# Substitutions in a nanobody designed against a cyanobacterial transcriptional regulator

Target, a transcriptional regulator from Cyanobacteriota (possibly a single domain): MKEMKMPTSDSYRESLIESLKDAEHAGGFIGAILEEKDPEPALLRNAIRKVIEARIRMNALSESAKEHHEKLDKMLTESGGSEIYCLVELLEALGFKLEITVADPEWSADSESTDFGESELSPEPANL

Starting nanobody, numbered sequentially along the chain: EVQLVESGGGLVQAGGSLRLSCVASGISELSFAVAWYRQPPGNERDWVATIIYDKTYYADSVKGRFTVSRDNAKNTLYLQMNSLEPEDTATYYCWDYKRDIWGQGTLVTVSS

Computed backbone of the complex, before any changes:
């Protein structure tokens, strides 16, 4: 007797986050969320949280991205991003299509800006 | 009431091809984001491919061999699988993001 149990939604949710490590997939995912016509209040916030978690798992979330995410997450929790959706609708009515594309797929870019080259030698910071 | 029905699975020789279909029943349209997943007999689930509107994304293990597409007029999601390998043996499921529903799966067996 062979009974196949259906996969749980939690197990597929983990697979979604793993797939969002692909940068083009992550950008397309966010873009598709922005095209949703009847978004639930938490839709955009939750989608961005998944992309951020994927970047964290890759050890590829910069301090700047963390700061912007924290600010945006608070705003999305309050508003659901209604002004963002309104902008997307206006752009489409004007004949534009908003697409999110990868600008630079190098996710392992440096941690901090302490790799100044040879043109500018800063004294060794003995104490921080 | 609302179900996704996968079809097109079967037994195929290595190097062969199959085309899977996923048709929604009980709803008028698939969502903007739909995907294929597979569960090999070793019970590890894997993402295979996603189509979001007109853009497609693939797992590295299937790039160049599999093609996901959709036919909006038929409300159907397709997965064209070429150059099949024994490692592609799995039950294939489609998933509709907006409704968070899954199909019952279609078994693909690739023999050498």
């Amino acid at each position: 007797m062979k009974e196949m149990k259906m996969p749980t939604s939690d197990s597929y949710r983990e697979s979604l986050i793993e797939s969002l490590k692909d940068a083009e997939h992550a950008g397309g995912f966010i873009g598709a969320i922005l095209e949703e016509k009847d978004p639930e209040p938490a839709l955009l916030r939750n989608a961005i949280r998944k992309v951020i978690e994927a970047r964290i798992r890759m050890n590829a979330l910069s301090e700047s991205a963390k700061e912007h995410h924290e600010k945006l997450d608070k705003m999305l929790t309050e508003s659901g991003g209604s002004e963002i959706y309104c902008l997307v609708e206006l752009l489409e009515a004007l004949g534009f299509k908003l697409e999110i594309t990868v600008a630079d797929p190098e996710w392992s870019a440096d941690s901090e800006s302490t790799d100044f080259g040879e043109s500018e030698l800063s004294p060794e910071p003995a104490n921080l | 009431e609302v179900q996704l029905v996968e079809s097109g699975g079967g037994l195929v020789q290595a190097g062969g091809s199959l085309r899977l279909s996923c048709v929604a029943s009980g709803i008028s349209e698939l969502s903007f984001a739909v995907a294929w997943y597979r569960q090999p007999p070793g019970n590890e689930r894997d993402w295979v491919a996603t189509i979001i509107y007109d853009k497609t994304y693939y797992a590295d293990s299937v790039k160049g061999r599999f093609t996901v597409s959709r036919d909006n007029a038929k409300n159907t999601l397709y997965l064209q699988m070429n150059s099949l390998e024994p490692e592609d043996t799995a039950t294939y499921y489609c998933w509709d993001y907006k409704r968070d529903i899954w199909g019952q799966g279609t078994l693909v067996t690739v023999s050498s």

All structures and binding outcomes described here were computed, not measured.

## Step 1: p.Thr50Val + p.Tyr57Phe

The predicted effect of p.Thr50Val + p.Tyr57Phe on binding was negative, and the starting design was kept. Each substitution removed a hydroxyl from CDR2. Neither design had a reliable pose, so contacts could not explain the result.

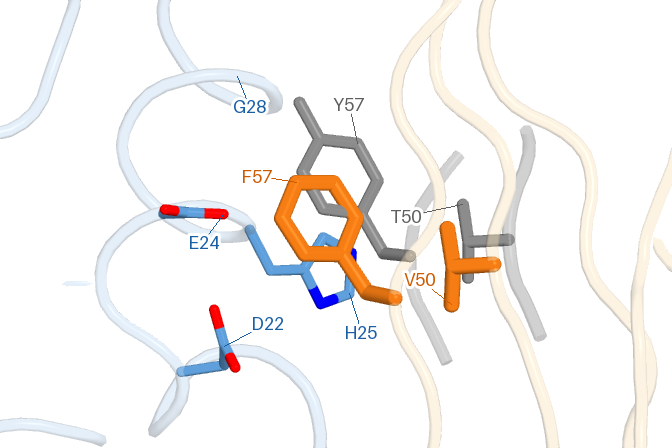
p.Thr50Val + p.Tyr57Phe near target Asp22, Glu24, His25 and Gly28, with old side chains gray, new ones orange and target residues blue. Dashes in these pictures mark polar contacts in a single prediction; the text follows the consensus of the predictions, so the two can differ.

## Step 2: p.Phe32Tyr + p.Tyr57Ala

Applied to the starting design, p.Phe32Tyr + p.Tyr57Ala likely disfavored complex formation and was dropped. CDR1 gained a hydroxyl and CDR2 lost a ring, but again there was no dependable pose to interpret.

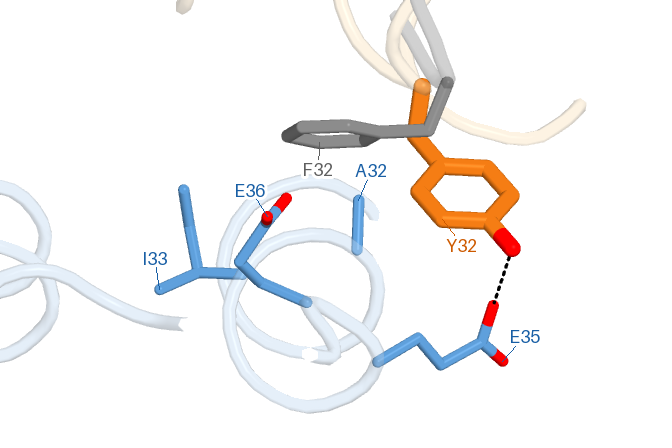
p.Phe32Tyr near target Ala32, Ile33, Glu35 and Glu36.

## Step 3: p.Phe32Tyr + p.Ala33Leu

Our model estimated that p.Phe32Tyr + p.Ala33Leu boosted binding, and both were carried forward. A defined pose emerged, with CDR1 Tyr32 against target Ala32 and Ile33, and binder Leu33 against target Phe29. Larger side chains plausibly covered this hydrophobic helical surface better, although neither substitution was tested alone.

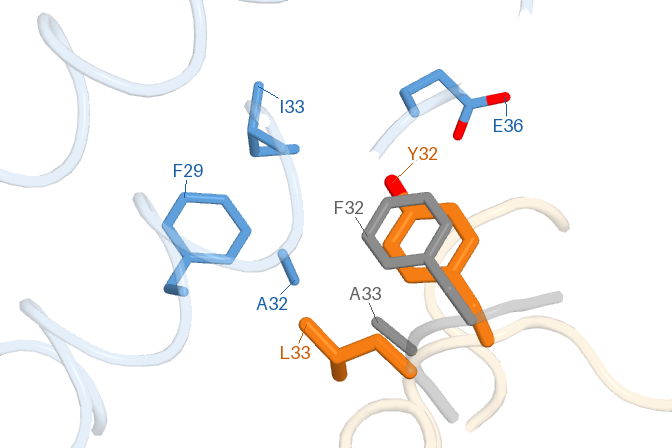
p.Phe32Tyr + p.Ala33Leu near target Phe29, Ala32, Ile33 and Glu36.

## Step 4: p.Thr50Lys + p.Tyr97Phe

In terms of predicted binding, p.Thr50Lys + p.Tyr97Phe fell far behind the best design so far. Binder Thr50 had hydrogen-bonded to target His25, and CDR3 Tyr97 had rested on target Leu16 and Phe29. The variant had no reliable pose, and either the long, charged lysine or the missing tyrosine hydroxyl could have been responsible.

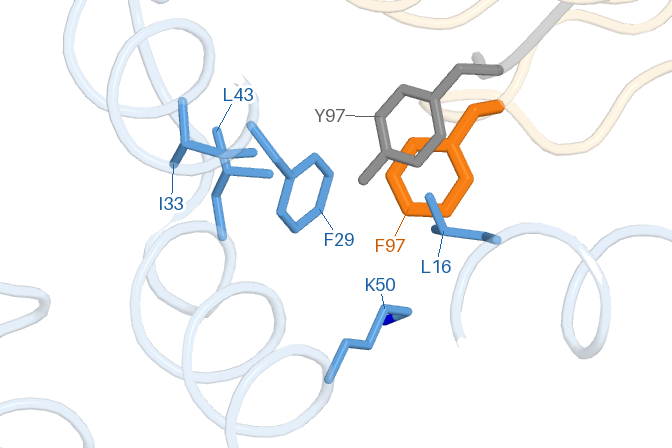
p.Tyr97Phe near target Leu16, Phe29, Ile33, Leu43 and Lys50.

## Step 5: p.Lys98Ser

With p.Lys98Ser, predicted affinity improved greatly, and the substitution was kept. CDR3 Lys98 had made no lasting contact, whereas serine touched and hydrogen-bonded to target Glu36, suggesting that a neutral donor fitted better.

The pose also shifted. Binder Tyr32, Leu33 and Glu44 gained contact with target Glu35, Ala32 and Ser11, respectively. Binder Tyr37 left target Ser15, and binder Ile52 and Tyr53 left target Ala32.

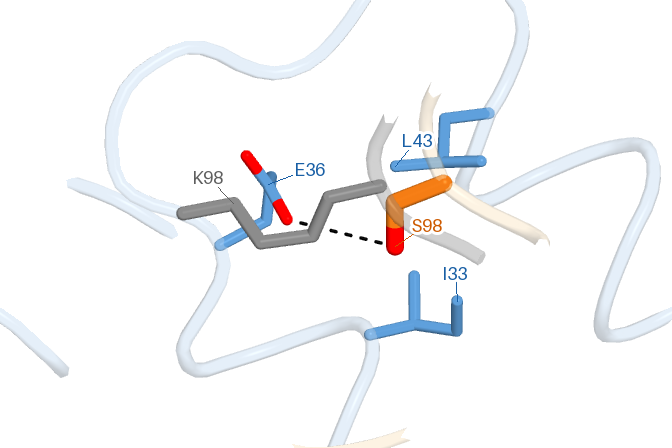
p.Lys98Ser near target Ile33, Glu36 and Leu43, with the old binder laid onto the new pose.

## Step 6: p.Ile52Trp

The computed effect of p.Ile52Trp on binding was strongly negative. CDR2 Ile52 had lain against target Gly28, and with tryptophan no credible pose remained. A glycine lets a partner come close to the helix backbone, which probably left too little room for an indole.

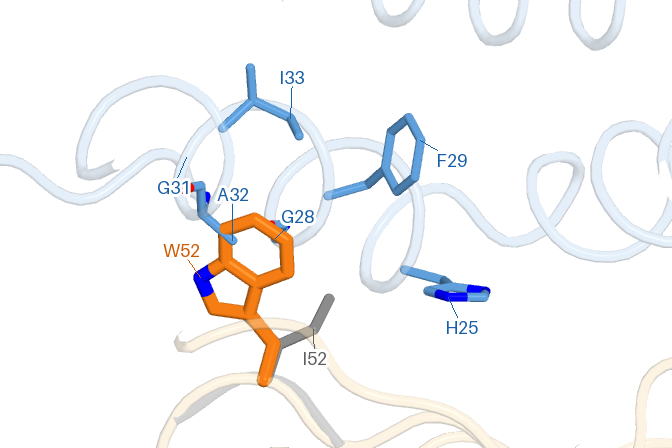
p.Ile52Trp laid onto the earlier pose, near target His25, Gly28, Phe29 and Ala32.

## Step 7: p.Tyr53Trp + p.Ser98Ala

Modelling indicated that p.Tyr53Trp + p.Ser98Ala strongly disfavored complex formation. CDR2 Tyr53 had only grazed target Lys97, while tryptophan hydrogen-bonded to target Glu35. Binder Ala98, however, lost serine's bond to target Glu36, which bonded to binder Tyr32 instead. Binder Trp47 and Tyr97 also lost packing on target Ser15 and Leu43, respectively. The new contacts apparently did not offset these losses.

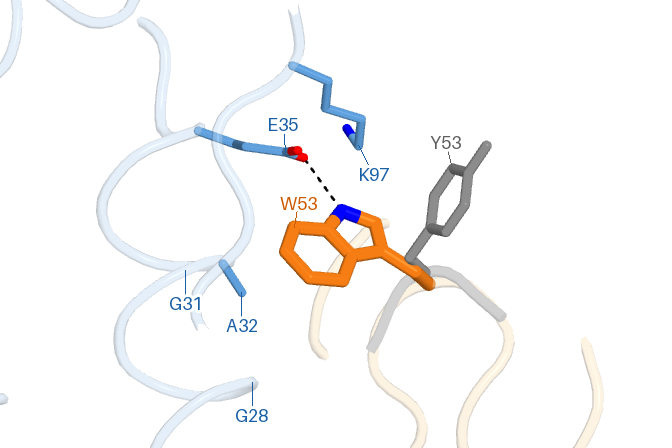
p.Tyr53Trp near target Ala32, Glu35 and Lys97.

## Step 8: p.Thr50Ala

Our model estimated that p.Thr50Ala sharply diminished binding. Alanine removed the hydroxyl and methyl of a threonine that had bonded to and packed against target His25, and no trustworthy pose remained. Threonine may have contributed through that contact or by supporting CDR2 itself.

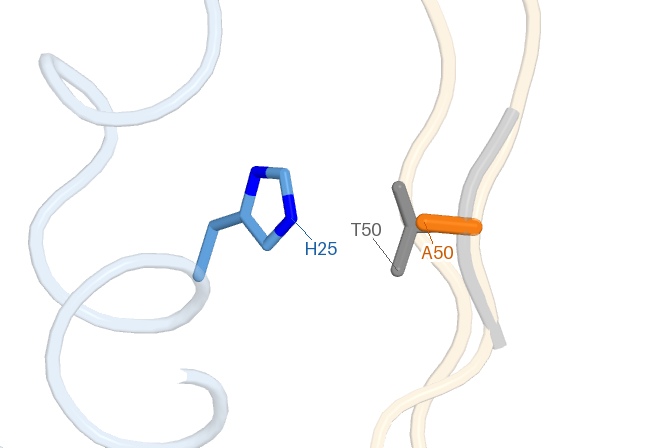
p.Thr50Ala laid onto the earlier pose, near target His25.

## Step 9: p.Tyr53Arg + p.Tyr57Phe

For predicted binding, p.Tyr53Arg + p.Tyr57Phe improved on the best design so far, and both were retained. Binder Arg53 turned a marginal contact into a salt bridge with target Glu35 and packed against target Lys97, despite their like charges. Binder Phe57 kept tyrosine's packing on target Glu24 and His25. The salt bridge was a plausible source of the gain, but it was not isolated.

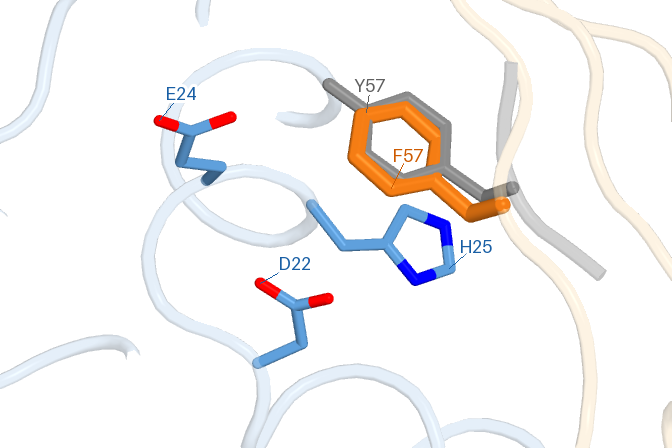
p.Tyr57Phe near target Asp22, Glu24 and His25.

## Step 10: p.Ser98Asp

After p.Ser98Asp, predicted affinity was much diminished. Serine's hydrogen bond to target Glu36 disappeared, and aspartate found no steady partner, consistent with repulsion between carboxylates. The pose moved: binder Arg53 formed a salt bridge with target Glu36, but the packing that binder Tyr32, Leu33 and Glu44 had gained in step 5 was lost.

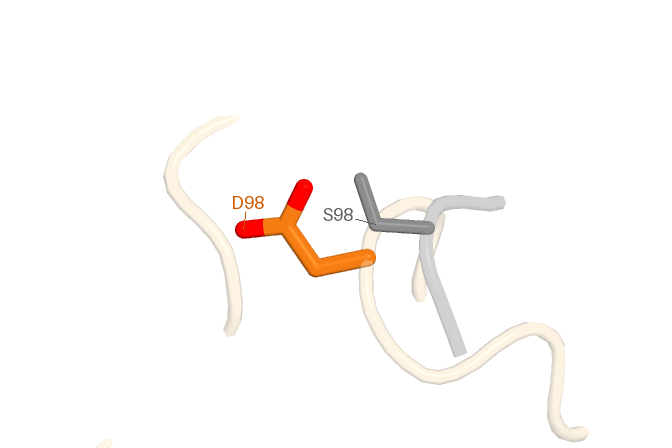
p.Ser98Asp with the old binder laid onto the new pose and no target residue close enough to draw.

## Step 11: p.Arg53Met + p.Ser98Ala

The modelled effect of p.Arg53Met + p.Ser98Ala on binding was severely negative. Nonpolar side chains replaced the binder's partners for target Glu35 and Glu36, and the pose became uncertain. Losing both polar links probably mattered, although their shares could not be separated.

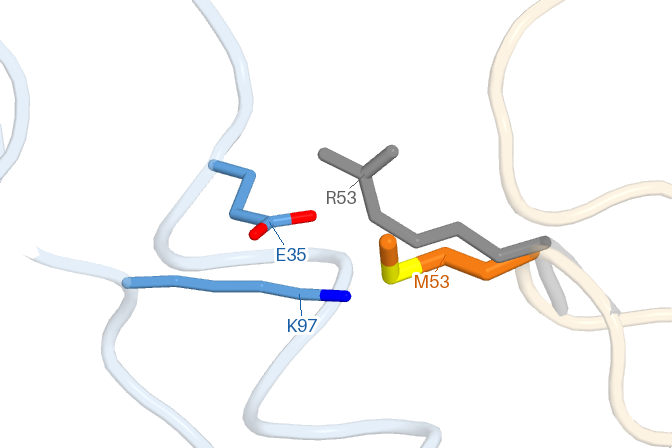
p.Arg53Met laid onto the earlier pose, near target Glu35 and Lys97.

## Step 12: p.Arg53Ile + p.Tyr97Arg

The pair p.Arg53Ile + p.Tyr97Arg likely disfavored complex formation by a wide margin. Binder Ile53 lost the salt bridge to target Glu35 and made no steady contact. Binder Tyr97 had covered target Leu16, Phe29, Ile33, Leu43 and Lys50, also hydrogen-bonding to the lysine, whereas arginine reached only Ile33. A positive charge seemed poorly suited to this largely hydrophobic patch.

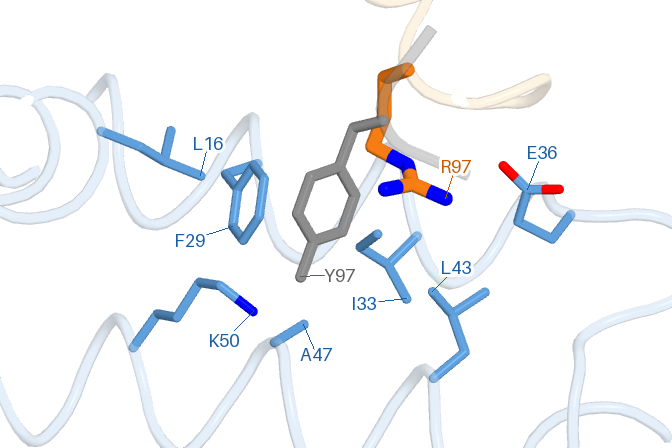
p.Tyr97Arg near target Leu16, Phe29, Ile33, Leu43 and Lys50.

## Step 13: p.Ser98Gly

Our model estimated that p.Ser98Gly greatly weakened binding. Glycine lacked serine's hydrogen bond and only brushed target Glu36 and Leu43, while neighboring binder Tyr97 lost hold of target Lys50. The serine side chain may therefore have helped position CDR3.

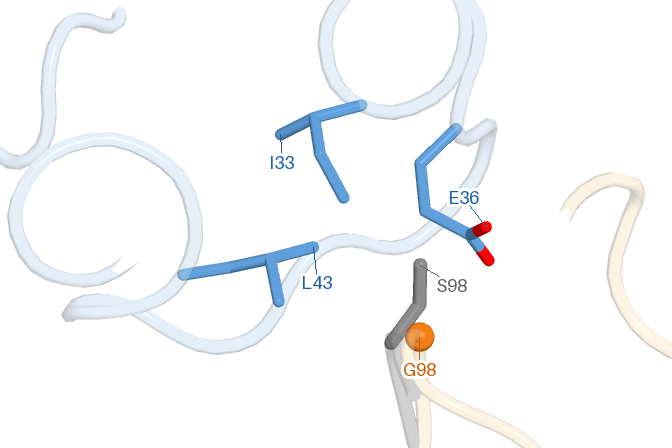
p.Ser98Gly near target Ile33, Glu36 and Leu43.

## Step 14: p.Tyr32Met

In terms of computed binding, p.Tyr32Met surpassed the best design so far and was carried forward. Tyrosine had packed against target Glu35, and methionine reached both Glu35 and Ala32, perhaps because its flexible chain followed the helix more closely. Binder Thr50 lost its contact with target His25, so that hydrogen bond was apparently dispensable here.

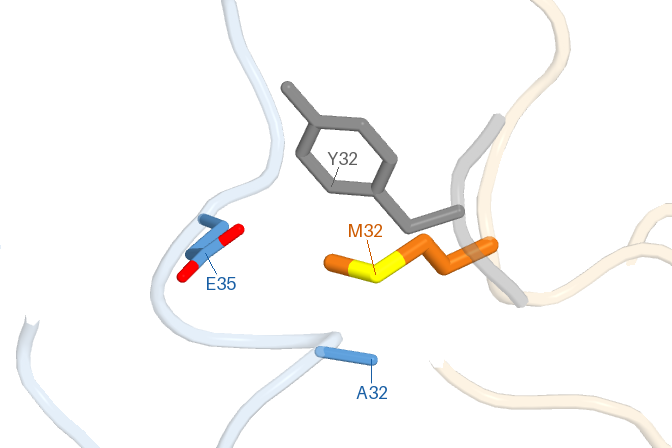
p.Tyr32Met near target Ala32 and Glu35.

## Step 15: p.Tyr97Met + p.Arg99Ile

With p.Tyr97Met + p.Arg99Ile, predicted affinity dropped steeply. Binder Met97 retained only target Ile33 from tyrosine's broad footprint, and Ile99 lost arginine's faint contact with target Glu36. The pose shifted, and binder Ser31 lost its hydrogen bond to that glutamate. As in step 12, removing the ring was a plausible but unisolated cause.

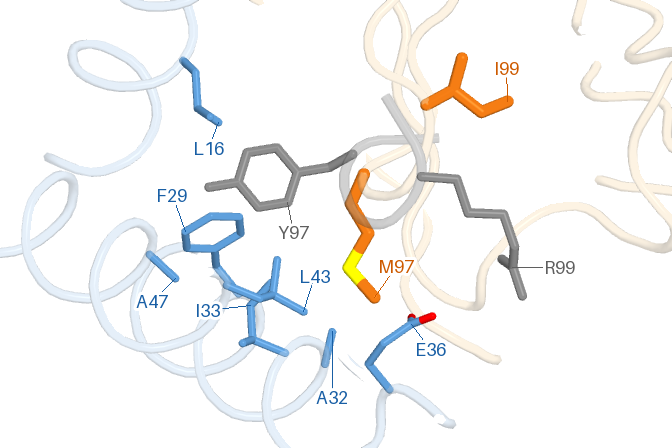
p.Tyr97Met + p.Arg99Ile near target Leu16, Phe29, Ile33, Glu36 and Leu43.

## Step 16: p.Arg53Asn + p.Ser98His

The predicted effect of p.Arg53Asn + p.Ser98His on binding was roughly neutral, and the pair was not adopted. Binder Asn53 gave up the salt bridge to target Glu35. Binder His98 preserved the hydrogen bond to target Glu36, added another to the Glu40 backbone, and extended its packing to Pro39 and Glu40. These changes may have cancelled out.

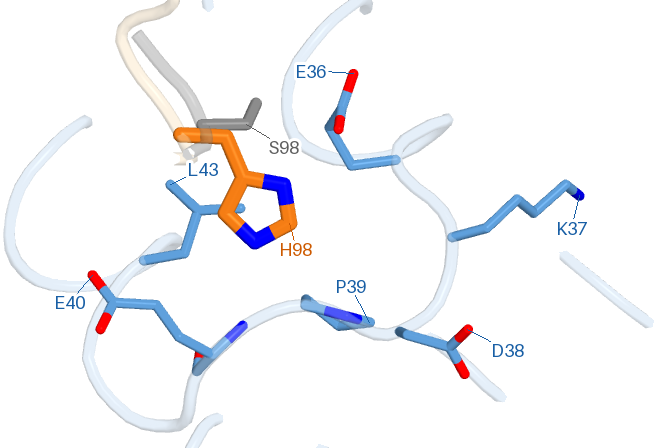
p.Ser98His near target Glu36, Pro39, Glu40 and Leu43.

## Step 17: p.Phe57Pro

In the model, p.Phe57Pro heavily disfavored complex formation. Binder Phe57 had lain across target Glu24 and His25, and the variant had no reliable pose. Proline removed the aromatic surface and may also have distorted the CDR2 backbone.

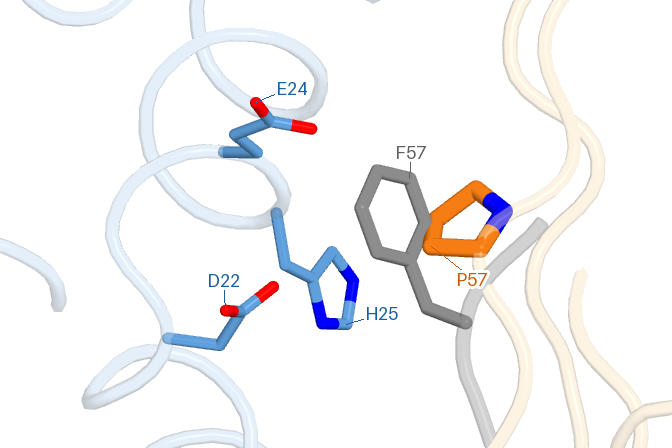
p.Phe57Pro near target Asp22, Glu24 and His25.

## Step 18: p.Asp100Asn

Our model estimated that p.Asp100Asn left binding about unchanged, and it was not kept. The salt bridge from CDR3 Asp100 to target Arg13 dwindled to a glancing contact, while binder Arg53 gained one with target Glu99, possibly compensating.

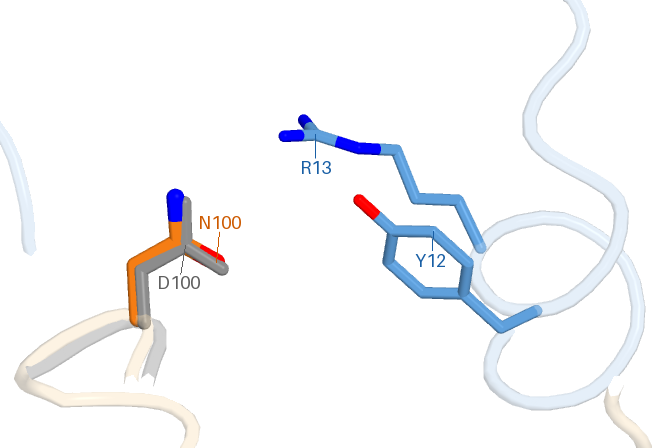
p.Asp100Asn near target Tyr12 and Arg13.

## The best design and the target's preferences

The best design came from step 14 and carried p.Phe32Met + p.Ala33Leu + p.Tyr53Arg + p.Tyr57Phe + p.Lys98Ser. It had a confidently modelled interface and was predicted to bind far better than the starting nanobody.

Final sequence: EVQLVESGGGLVQAGGSLRLSCVASGISELSMLVAWYRQPPGNERDWVATIIRDKTFYADSVKGRFTVSRDNAKNTLYLQMNSLEPEDTATYYCWDYSRDIWGQGTLVTVSS

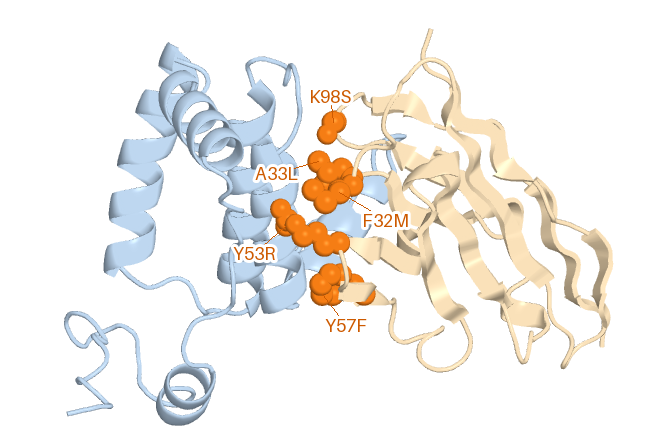
The final complex, with the target pale blue, the binder pale orange and side chains that differ from the start as orange spheres.

The predictions favored hydrophobic coverage of the target's helices. Binder Tyr97 spanned target Leu16, Phe29, Ile33, Leu43, Ala47 and Lys50, while binder Met32 and Leu33 together covered target Phe29, Ala32, Ile33 and Glu35. In CDR2, they favored moderate bulk at 52, a ring at 57 facing target Glu24 and His25, and keeping Thr50. Unvaried binder residues completed the surface: Tyr37, Trp95 and Trp102 met target Tyr12, Glu44 met target Ser11, and Trp47 met target Ser15, Ser19 and His25.

At the target's acidic edge, the predictions favored a neutral hydrogen-bond donor at binder position 98 for Glu36 and arginine at 53 for Glu35, although Asn53 with His98 did about as well. Binder Asp100 tolerated losing its charge. They disfavored Ala50, Trp52, Pro57, and lysine, aspartate or glycine at 98, as well as every combination that replaced Tyr97 or introduced Ala98.